# Reshaping a nanobody interface with a Croceibacter DUF306 protein

The target was a DUF306 domain-containing protein from *Croceibacter*, and the sequence used may represent just one of its domains. The site combined a helical region, a short stretch of strand and two loops, and it carried several acidic side chains. The binder was a nanobody, with three recognition loops called CDR1, CDR2 and CDR3.

Target sequence: MKAILKISLILTIFCLYSCAETQQVLETTGRVQLDGTYTITTLNGDSVNGMTINFSGITKRVSGNGGCNQYFADYTLNNLTLSIGDIGATKKACPNLDNETELFEALANVGSYNSVGKSLTLYSKDNNDVLIEATEN

Starting nanobody: QVQLVESGGGLVQAGDSLRLSCAASGRTDSLKRMGWFRQAPGKERERVASISVRGGGTDYADSVKGRFTISRDNAKRTLYLQMNTLKPEDTAVYYCAAKKYASWSYWGQGTQVTVSS

Predicted structure:
């Protein structure tokens, strides 16, 4: 009888933890505000080509092509406050690396976003100026 | 945080050349692009030319292509506009401008260029 009670208590605790983690996952999934693949159309107000940005709302990863290299980072999002972490990238040599470097610098300065229809705009954290404009694929 | 001061404007005859200068001071290390704008009396301000600080890429209005040349001396933090084959329609106040991101946020006071026929 004492061993059966101890086993039952342990099973009840596991069930409670599993339910709590299931609820946390569902709540996190239900709070996805930024998800999708976008073609970047402007960088610091200038037209650009060959740049993409993809947000995973589930994994909180951002990734894309910078015009030459593939890049990735983690991001955090609280309401409209967006922060992009350290950027990792492949290390190919290309003629347009200055544009790619400018993109990575812009991503490091992102502080907020606005998403309306297919349009995504990323704003600087220091003065709310436009850094990146993009269109959902 | 950034100050821009133009010089080199004046009165010239059609066909003449002028070189405008813009001295930049203050916290210029974050600037991404510099440019020249102009405003004729009764007209809206228009971009004449711009240059990327990092890569040196240039852009020109169609009305000045082949006649005007923008350049920058990084060591002196000075922007130039070489204006050749000037026309009376080039008469305007010329402004130096700079931007950190999308908005042209820093402006000089302007220098008058007058081209007589």
């Amino acid at each position: 009888m004492k061993a059966i009670l101890k086993i039952s208590l342990i099973l009840t605790i596991f069930c409670l933890y599993s339910c709590a983690e299931t609820q946390q996952v569902l709540e996190t999934t239900g709070r996805v505000q930024l998800d999708g693949t976008y073609t970047i159309t402007t960088l610091n107000g200038d037209s650009v080509n060959g740049m993409t940005i993809n947000f995973s709302g589930i994994t909180k990863r951002v990734s894309g092509n910078g015009g030459c290299n593939q890049y990735f980072a983690d991001y955090t999002l609280n309401n409209l406050t967006l922060s992009i972490g350290d950027i990792g990238a492949t290390k190919k040599a290309c003629p347009n690396l200055d544009n790619e470097t400018e993109l990575f610098e812009a991503l490091a300065n992102v502080g907020s976003y606005n998403s309306v229809g297919k349009s995504l705009t990323l704003y600087s954290k220091d003065n709310n100026d436009v850094l990146i404009e993009a269109t959902e694929n | 945080q950034v100050q821009l001061v133009e010089s080199g404007g004046g009165l010239v005859q059609a066909g003449d050349s002028l070189r405008l200068s813009c001295a930049a001071s203050g916290r210029t290390d974050s600037l991404k692009r510099m440019g020249w704008f102009r405003q004729a009396p009764g007209k809206e301000r228009e971009r004449v030319a711009s240059i990327s600080v990092r890569g040196g890429g240039t852009d020109y209005a169609d009305s000045v292509k082949g006649r005007f040349t923008i350049s920058r001396d990084n060591a002196k933090r000075t922007l130039y506009l070489q204006m050749n084959t000037l026309k009376p329609e080039d008469t305007a106040v010329y402004y130096c401008a700079a931007k950190k991101y999308a908005s042209w946020s820093y402006w000089g006071q302007g220098t008058q260029v007058t081209v007589s026929s």

Every structure and binding outcome described here was computed, not measured. Residues are numbered sequentially along each chain, without an antibody numbering scheme. Each mutant was compared with its parent, the best design up to that point, and substitutions always refer to the nanobody.

## CDR3 and its neighbouring loops

The first substitution was Tyr101Thr, in CDR3. The tyrosine lay against the target's Ser124, Asp126, Asn127, Asp129 and Leu131 and hydrogen-bonded to Asp126. Relative to the parent, predicted affinity fell sharply. The mutant could not be placed reliably on the target, probably because threonine, despite its hydroxyl, is too short to cover the same surface.

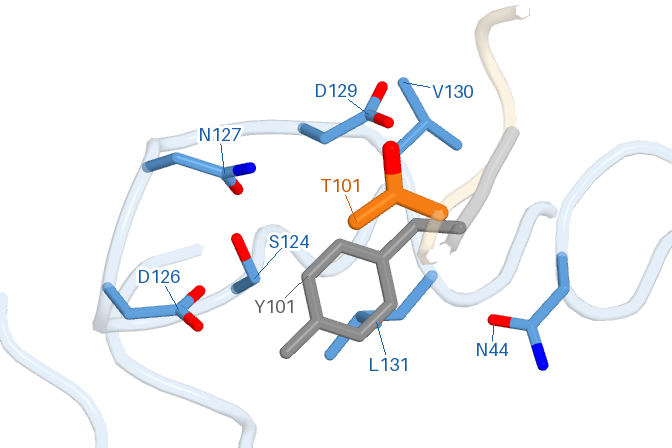
Tyr101Thr laid onto the parent's pose near target Ser124, Asp126 and Leu131, with the old side chain gray, the new one orange and target residues blue. In every panel, a dashed line is a polar contact in that particular model; the text counts only contacts that most of the models share.

The next mutant combined Arg33Phe, Arg54Lys, Tyr101Gly and Ser103Thr. On the target, Arg33 had grazed Asp46, Arg54 had rested on Asp98 and formed a salt bridge with Glu105, Tyr101 had covered the patch just described, and Ser103 had hydrogen-bonded to Asp129. With these changes, the nanobody was expected to bind far worse. No dependable pose emerged. Losing the ring was a plausible cause, but its effect could not be separated from the others.

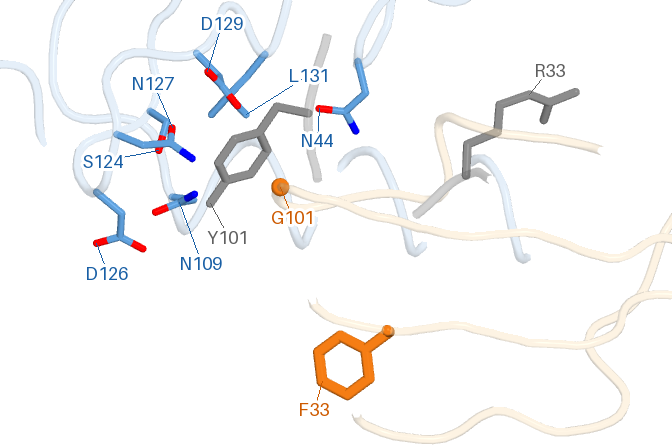
Tyr101Gly and Arg33Phe, shown with target residues including Asn44, Asp126 and Leu131.

Arg54Asn, Gly55Thr, Lys100Arg and Ala102Ile also came together. Besides Arg54's contacts, Gly55 had brushed the target's Asp98, Lys100 had paired with its Asp126, and Ala102 had sat on its Val130, making backbone hydrogen bonds to that residue and Asp129. This mutant seemed, in the model, to bind much less strongly. Its position was uncertain, and either the lost charge or the added bulk might have contributed.

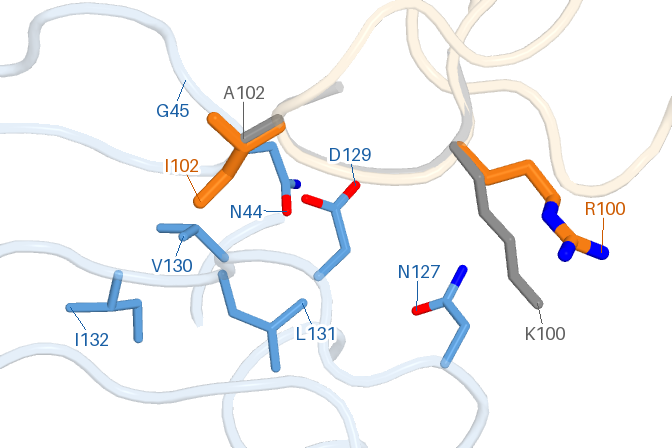
Ala102Ile and Lys100Arg laid onto the parent's pose, with target Asn44, Asp129 and Val130 among the residues drawn.

Ser103Ala altered a CDR3 residue that held the target's Asp129 through both backbone and side chain. The substitution was predicted to disfavor binding strongly, and it left no trustworthy pose. Alanine is serine without its hydroxyl, so that group's hydrogen bond to the carboxylate was probably important.

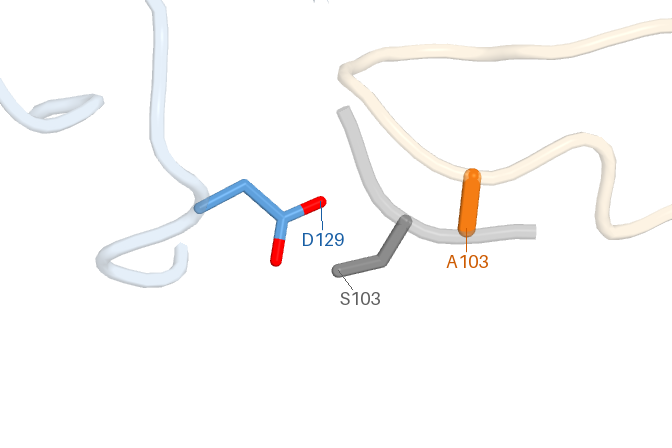
Ser103Ala beside target Asp129.

Tyr101Trp again replaced the ring that spanned the target's Ser124 to Leu131. By the model's reckoning, this mutant was a stronger binder, and it became the parent. Tryptophan kept the hydrogen bond to Asp126 and the packing on Ser124, Asp129 and Leu131. It no longer packed on Asp126 or Asn127 but reached Asn109. A broad ring bearing a hydrogen-bond donor apparently suited this patch.

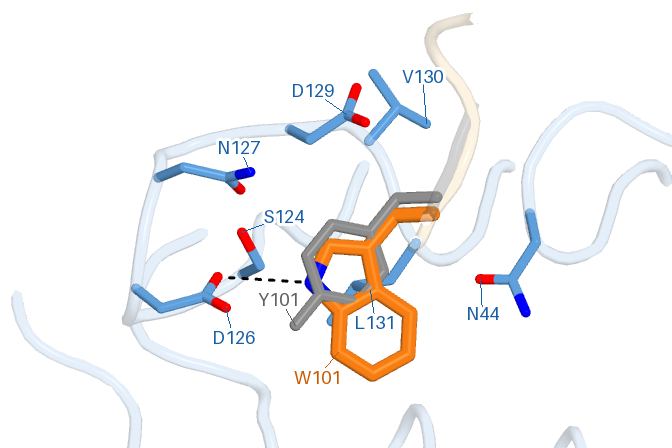
Tyr101Trp among target residues including Ser124, Asp126, Asp129 and Leu131.

## CDR1 and CDR2 along the helical region

Consider Lys32Asn, in CDR1, where the lysine formed a salt bridge with the target's Glu105. Computed affinity was greatly lowered. The asparagine only skimmed the target's Asn44, Glu102 and Glu105, which suggested that it had given up an ion pair without supplying a useful contact in return.

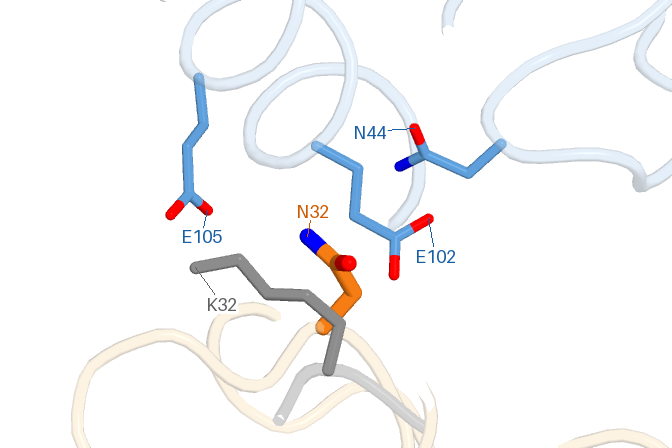
Lys32Asn with target Asn44, Glu102 and Glu105.

Ser52Lys changed a CDR2 residue that had no lasting contact with the target. With lysine there, the nanobody was predicted to bind better, and the substitution was carried forward alongside Trp101. The longer side chain hydrogen-bonded to the target's Asn99. Its positive charge may also have suited the nearby Asp46 and Glu102.

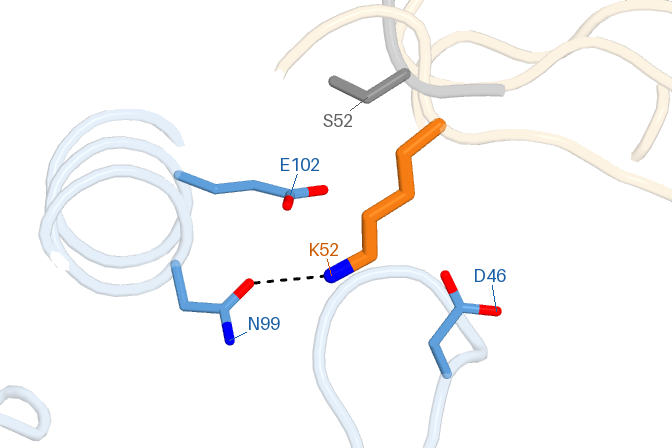
Ser52Lys with target Asp46, Asn99 and Glu102.

## Between the acidic side chains and the strand

Trp101Met replaced a ring that, in this parent, packed on the target's Asn44, Asn109, Ser124, Asp129 and Leu131 and hydrogen-bonded to Asp126. The mutant appeared to bind far less strongly in the prediction, and no convincing arrangement was found. Methionine is large and hydrophobic, but it lacks a flat face and a donor, either of which may have mattered.

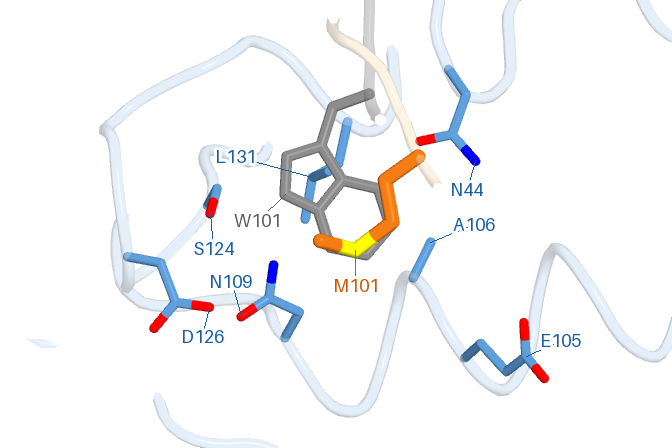
Trp101Met with target residues including Asn109, Ser124, Asp126 and Leu131.

Gly55Ala added a methyl group where CDR2 only just met the target's Asp98. Its predicted influence on binding was about neutral, so the parent was retained. Alanine touched Asp98 just as lightly, while the nanobody's Arg54 stopped packing on it. The methyl seemed to be tolerated without offering anything.

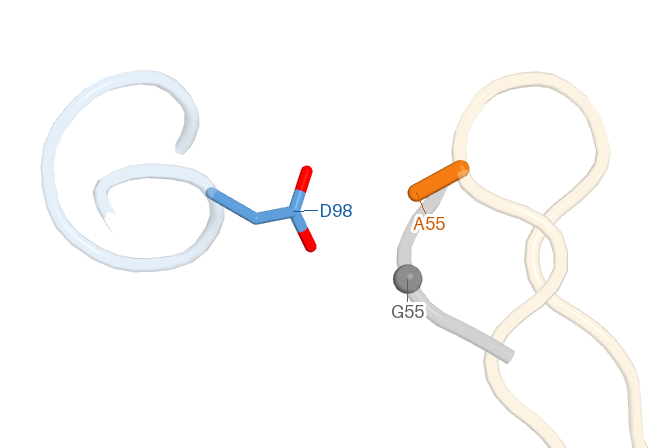
Gly55Ala beside target Asp98.

Another mutant carried Arg54Ser, Lys99Gln, Lys100His and Trp101Gln. Arg54, Lys99 and Lys100 had formed salt bridges with the target's Glu105, Asp46 and Asp126, respectively, while Trp101 had covered the patch around Leu131. The model judged this a much weaker binder and could not settle on a pose. Removing three positive charges and the ring probably stripped away too much, although no single substitution could be blamed.

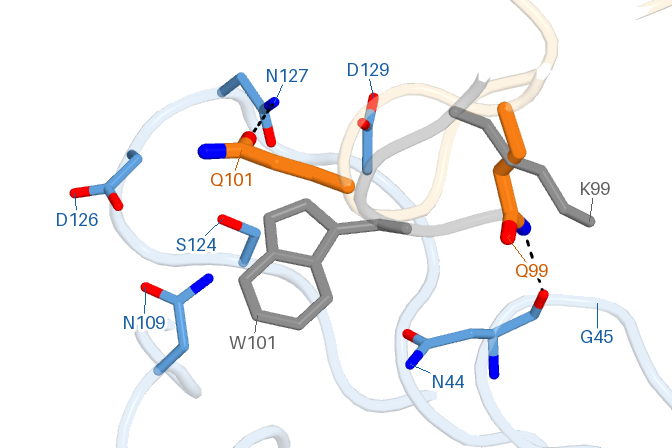
Trp101Gln and Lys99Gln, with target Asn44, Ser124 and Asp126 among the residues drawn.

Lys52Val replaced the CDR2 lysine that hydrogen-bonded to the target's Asn99. Predicted affinity dropped steeply. Valine made no persistent contact, and the nanobody's Arg54 lost its packing on target Asp98. Like the original serine, valine was short and uncharged, so this position seemed to reward reach and a charged tip.

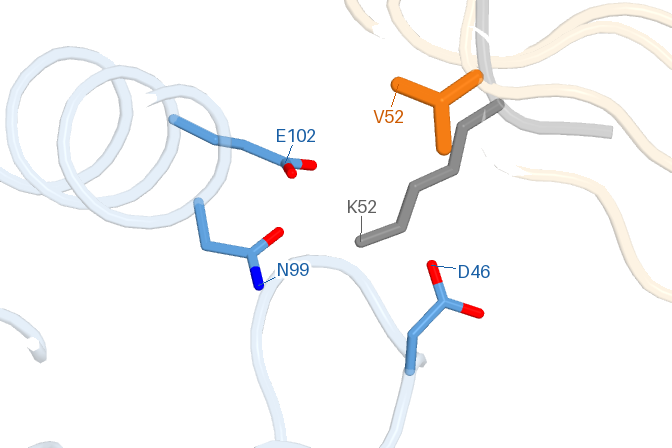
Lys52Val with target Asp46, Asn99 and Glu102.

Lys99Leu changed a CDR3 residue that paired with the target's Asp46 and hydrogen-bonded to the backbone of its Asn44. With this substitution, the nanobody was expected to bind far worse. No reliable complex was obtained, presumably because leucine's hydrocarbon side chain could satisfy neither polar partner.

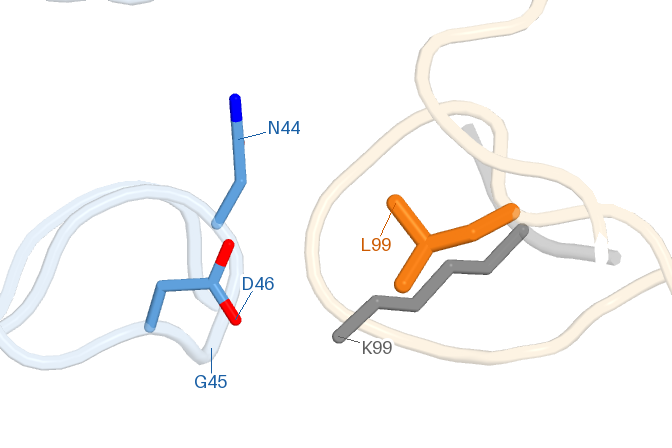
Lys99Leu with target Asn44, Gly45 and Asp46.

Trp101Leu put a branched side chain in place of the ring that packed on the target's Leu131 and bonded to its Asp126. The modelled mutant seemed to bind much less strongly, and its placement was unresolved. As with methionine, hydrophobicity alone was apparently insufficient.

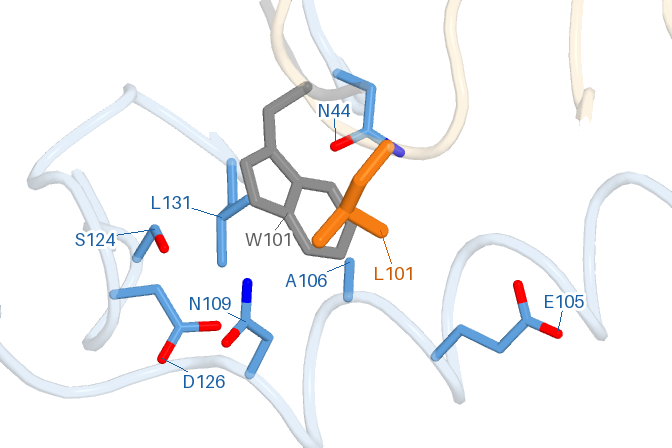
Trp101Leu with target residues including Asn109, Ser124, Asp126 and Leu131.

## The loops around target Asn44 and Val130

Lys32Val, Trp101Tyr, Ala102Ser and Ser105Asn were made together. Lys32 had paired with the target's Glu105, and Trp101 had covered the Leu131 patch. Ala102 had packed on the target's Asn44 and Val130 and made its two backbone hydrogen bonds, while Ser105 had no stable contact. The combination was predicted to favor binding, and this mutant became the parent.

Val32 now packed on the target's Asn44. Tyr101 covered its original patch plus Asn109 and hydrogen-bonded to Asp126. Ser102 kept alanine's packing, bonded to Asp129 through both backbone and side chain, and hydrogen-bonded to the backbone of Val130. Asn105 grazed the target's Asn127 and Asp129, and the nanobody's Lys52 gained a salt bridge with Asp46. No one substitution could take the credit, but the salt bridge from position 32 was evidently dispensable in this setting.

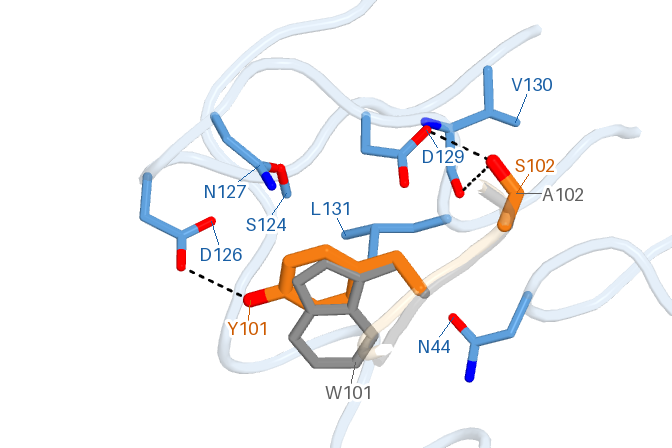
Trp101Tyr and Ala102Ser with target residues including Asn44, Asp126, Asp129 and Val130.

Ser102Gly removed the side chain that nestled against the target's Asn44 and Val130 and hydrogen-bonded to its Asp129. By the model's reckoning, this was a far weaker binder. Glycine made backbone hydrogen bonds to Asp129 and Val130 but lost the packing and the hydroxyl. Since alanine had also served here, the missing packing or glycine's extra flexibility probably contributed.

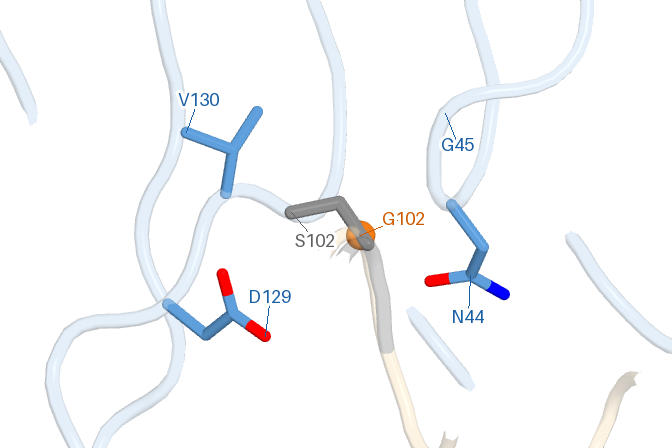
Ser102Gly with target Asn44, Gly45, Asp129 and Val130.

## The complete interface

The best design overall differed from the start by Lys32Val, Ser52Lys, Ala102Ser and Ser105Asn, with position 101 back to tyrosine. It was predicted to bind far better than the starting nanobody, and its interface was modelled with confidence.

Final nanobody: QVQLVESGGGLVQAGDSLRLSCAASGRTDSLVRMGWFRQAPGKERERVASIKVRGGGTDYADSVKGRFTISRDNAKRTLYLQMNTLKPEDTAVYYCAAKKYSSWNYWGQGTQVTVSS

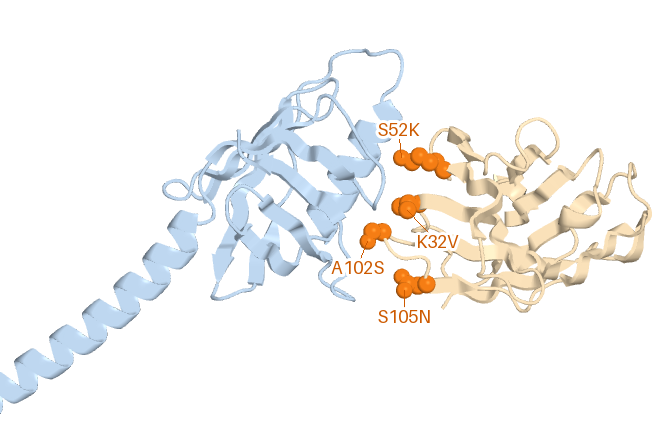
The final complex, with the target pale blue, the nanobody pale orange and side chains that differ from the start shown as orange spheres.

The predictions favored a CDR3 built around an aromatic hydrogen-bond donor, tyrosine or tryptophan, at position 101, lying across the target's Ser124 and Leu131 and bonding to its Asp126. Beside it, they favored a small side chain at 102, alanine or serine, against target Val130, and serine at 103 to hold target Asp129.

Around this core, the favored design offered positive charge to an acidic surface. Its Lys52 reached the target's Asp46, Glu102 and Asn99, and its Lys99 bonded to the backbone of Asn44. Arg33, Arg54 and Lys100 paired with target Asp46, Glu105 and Asp126, respectively, though none of these three was tested alone. Position 32 accepted lysine or, in combination with other changes, valine.

The predictions argued against non-aromatic residues at 101, glycine at 102, alanine at 103, asparagine at 32, and replacing Lys52 or Lys99 with a hydrocarbon side chain.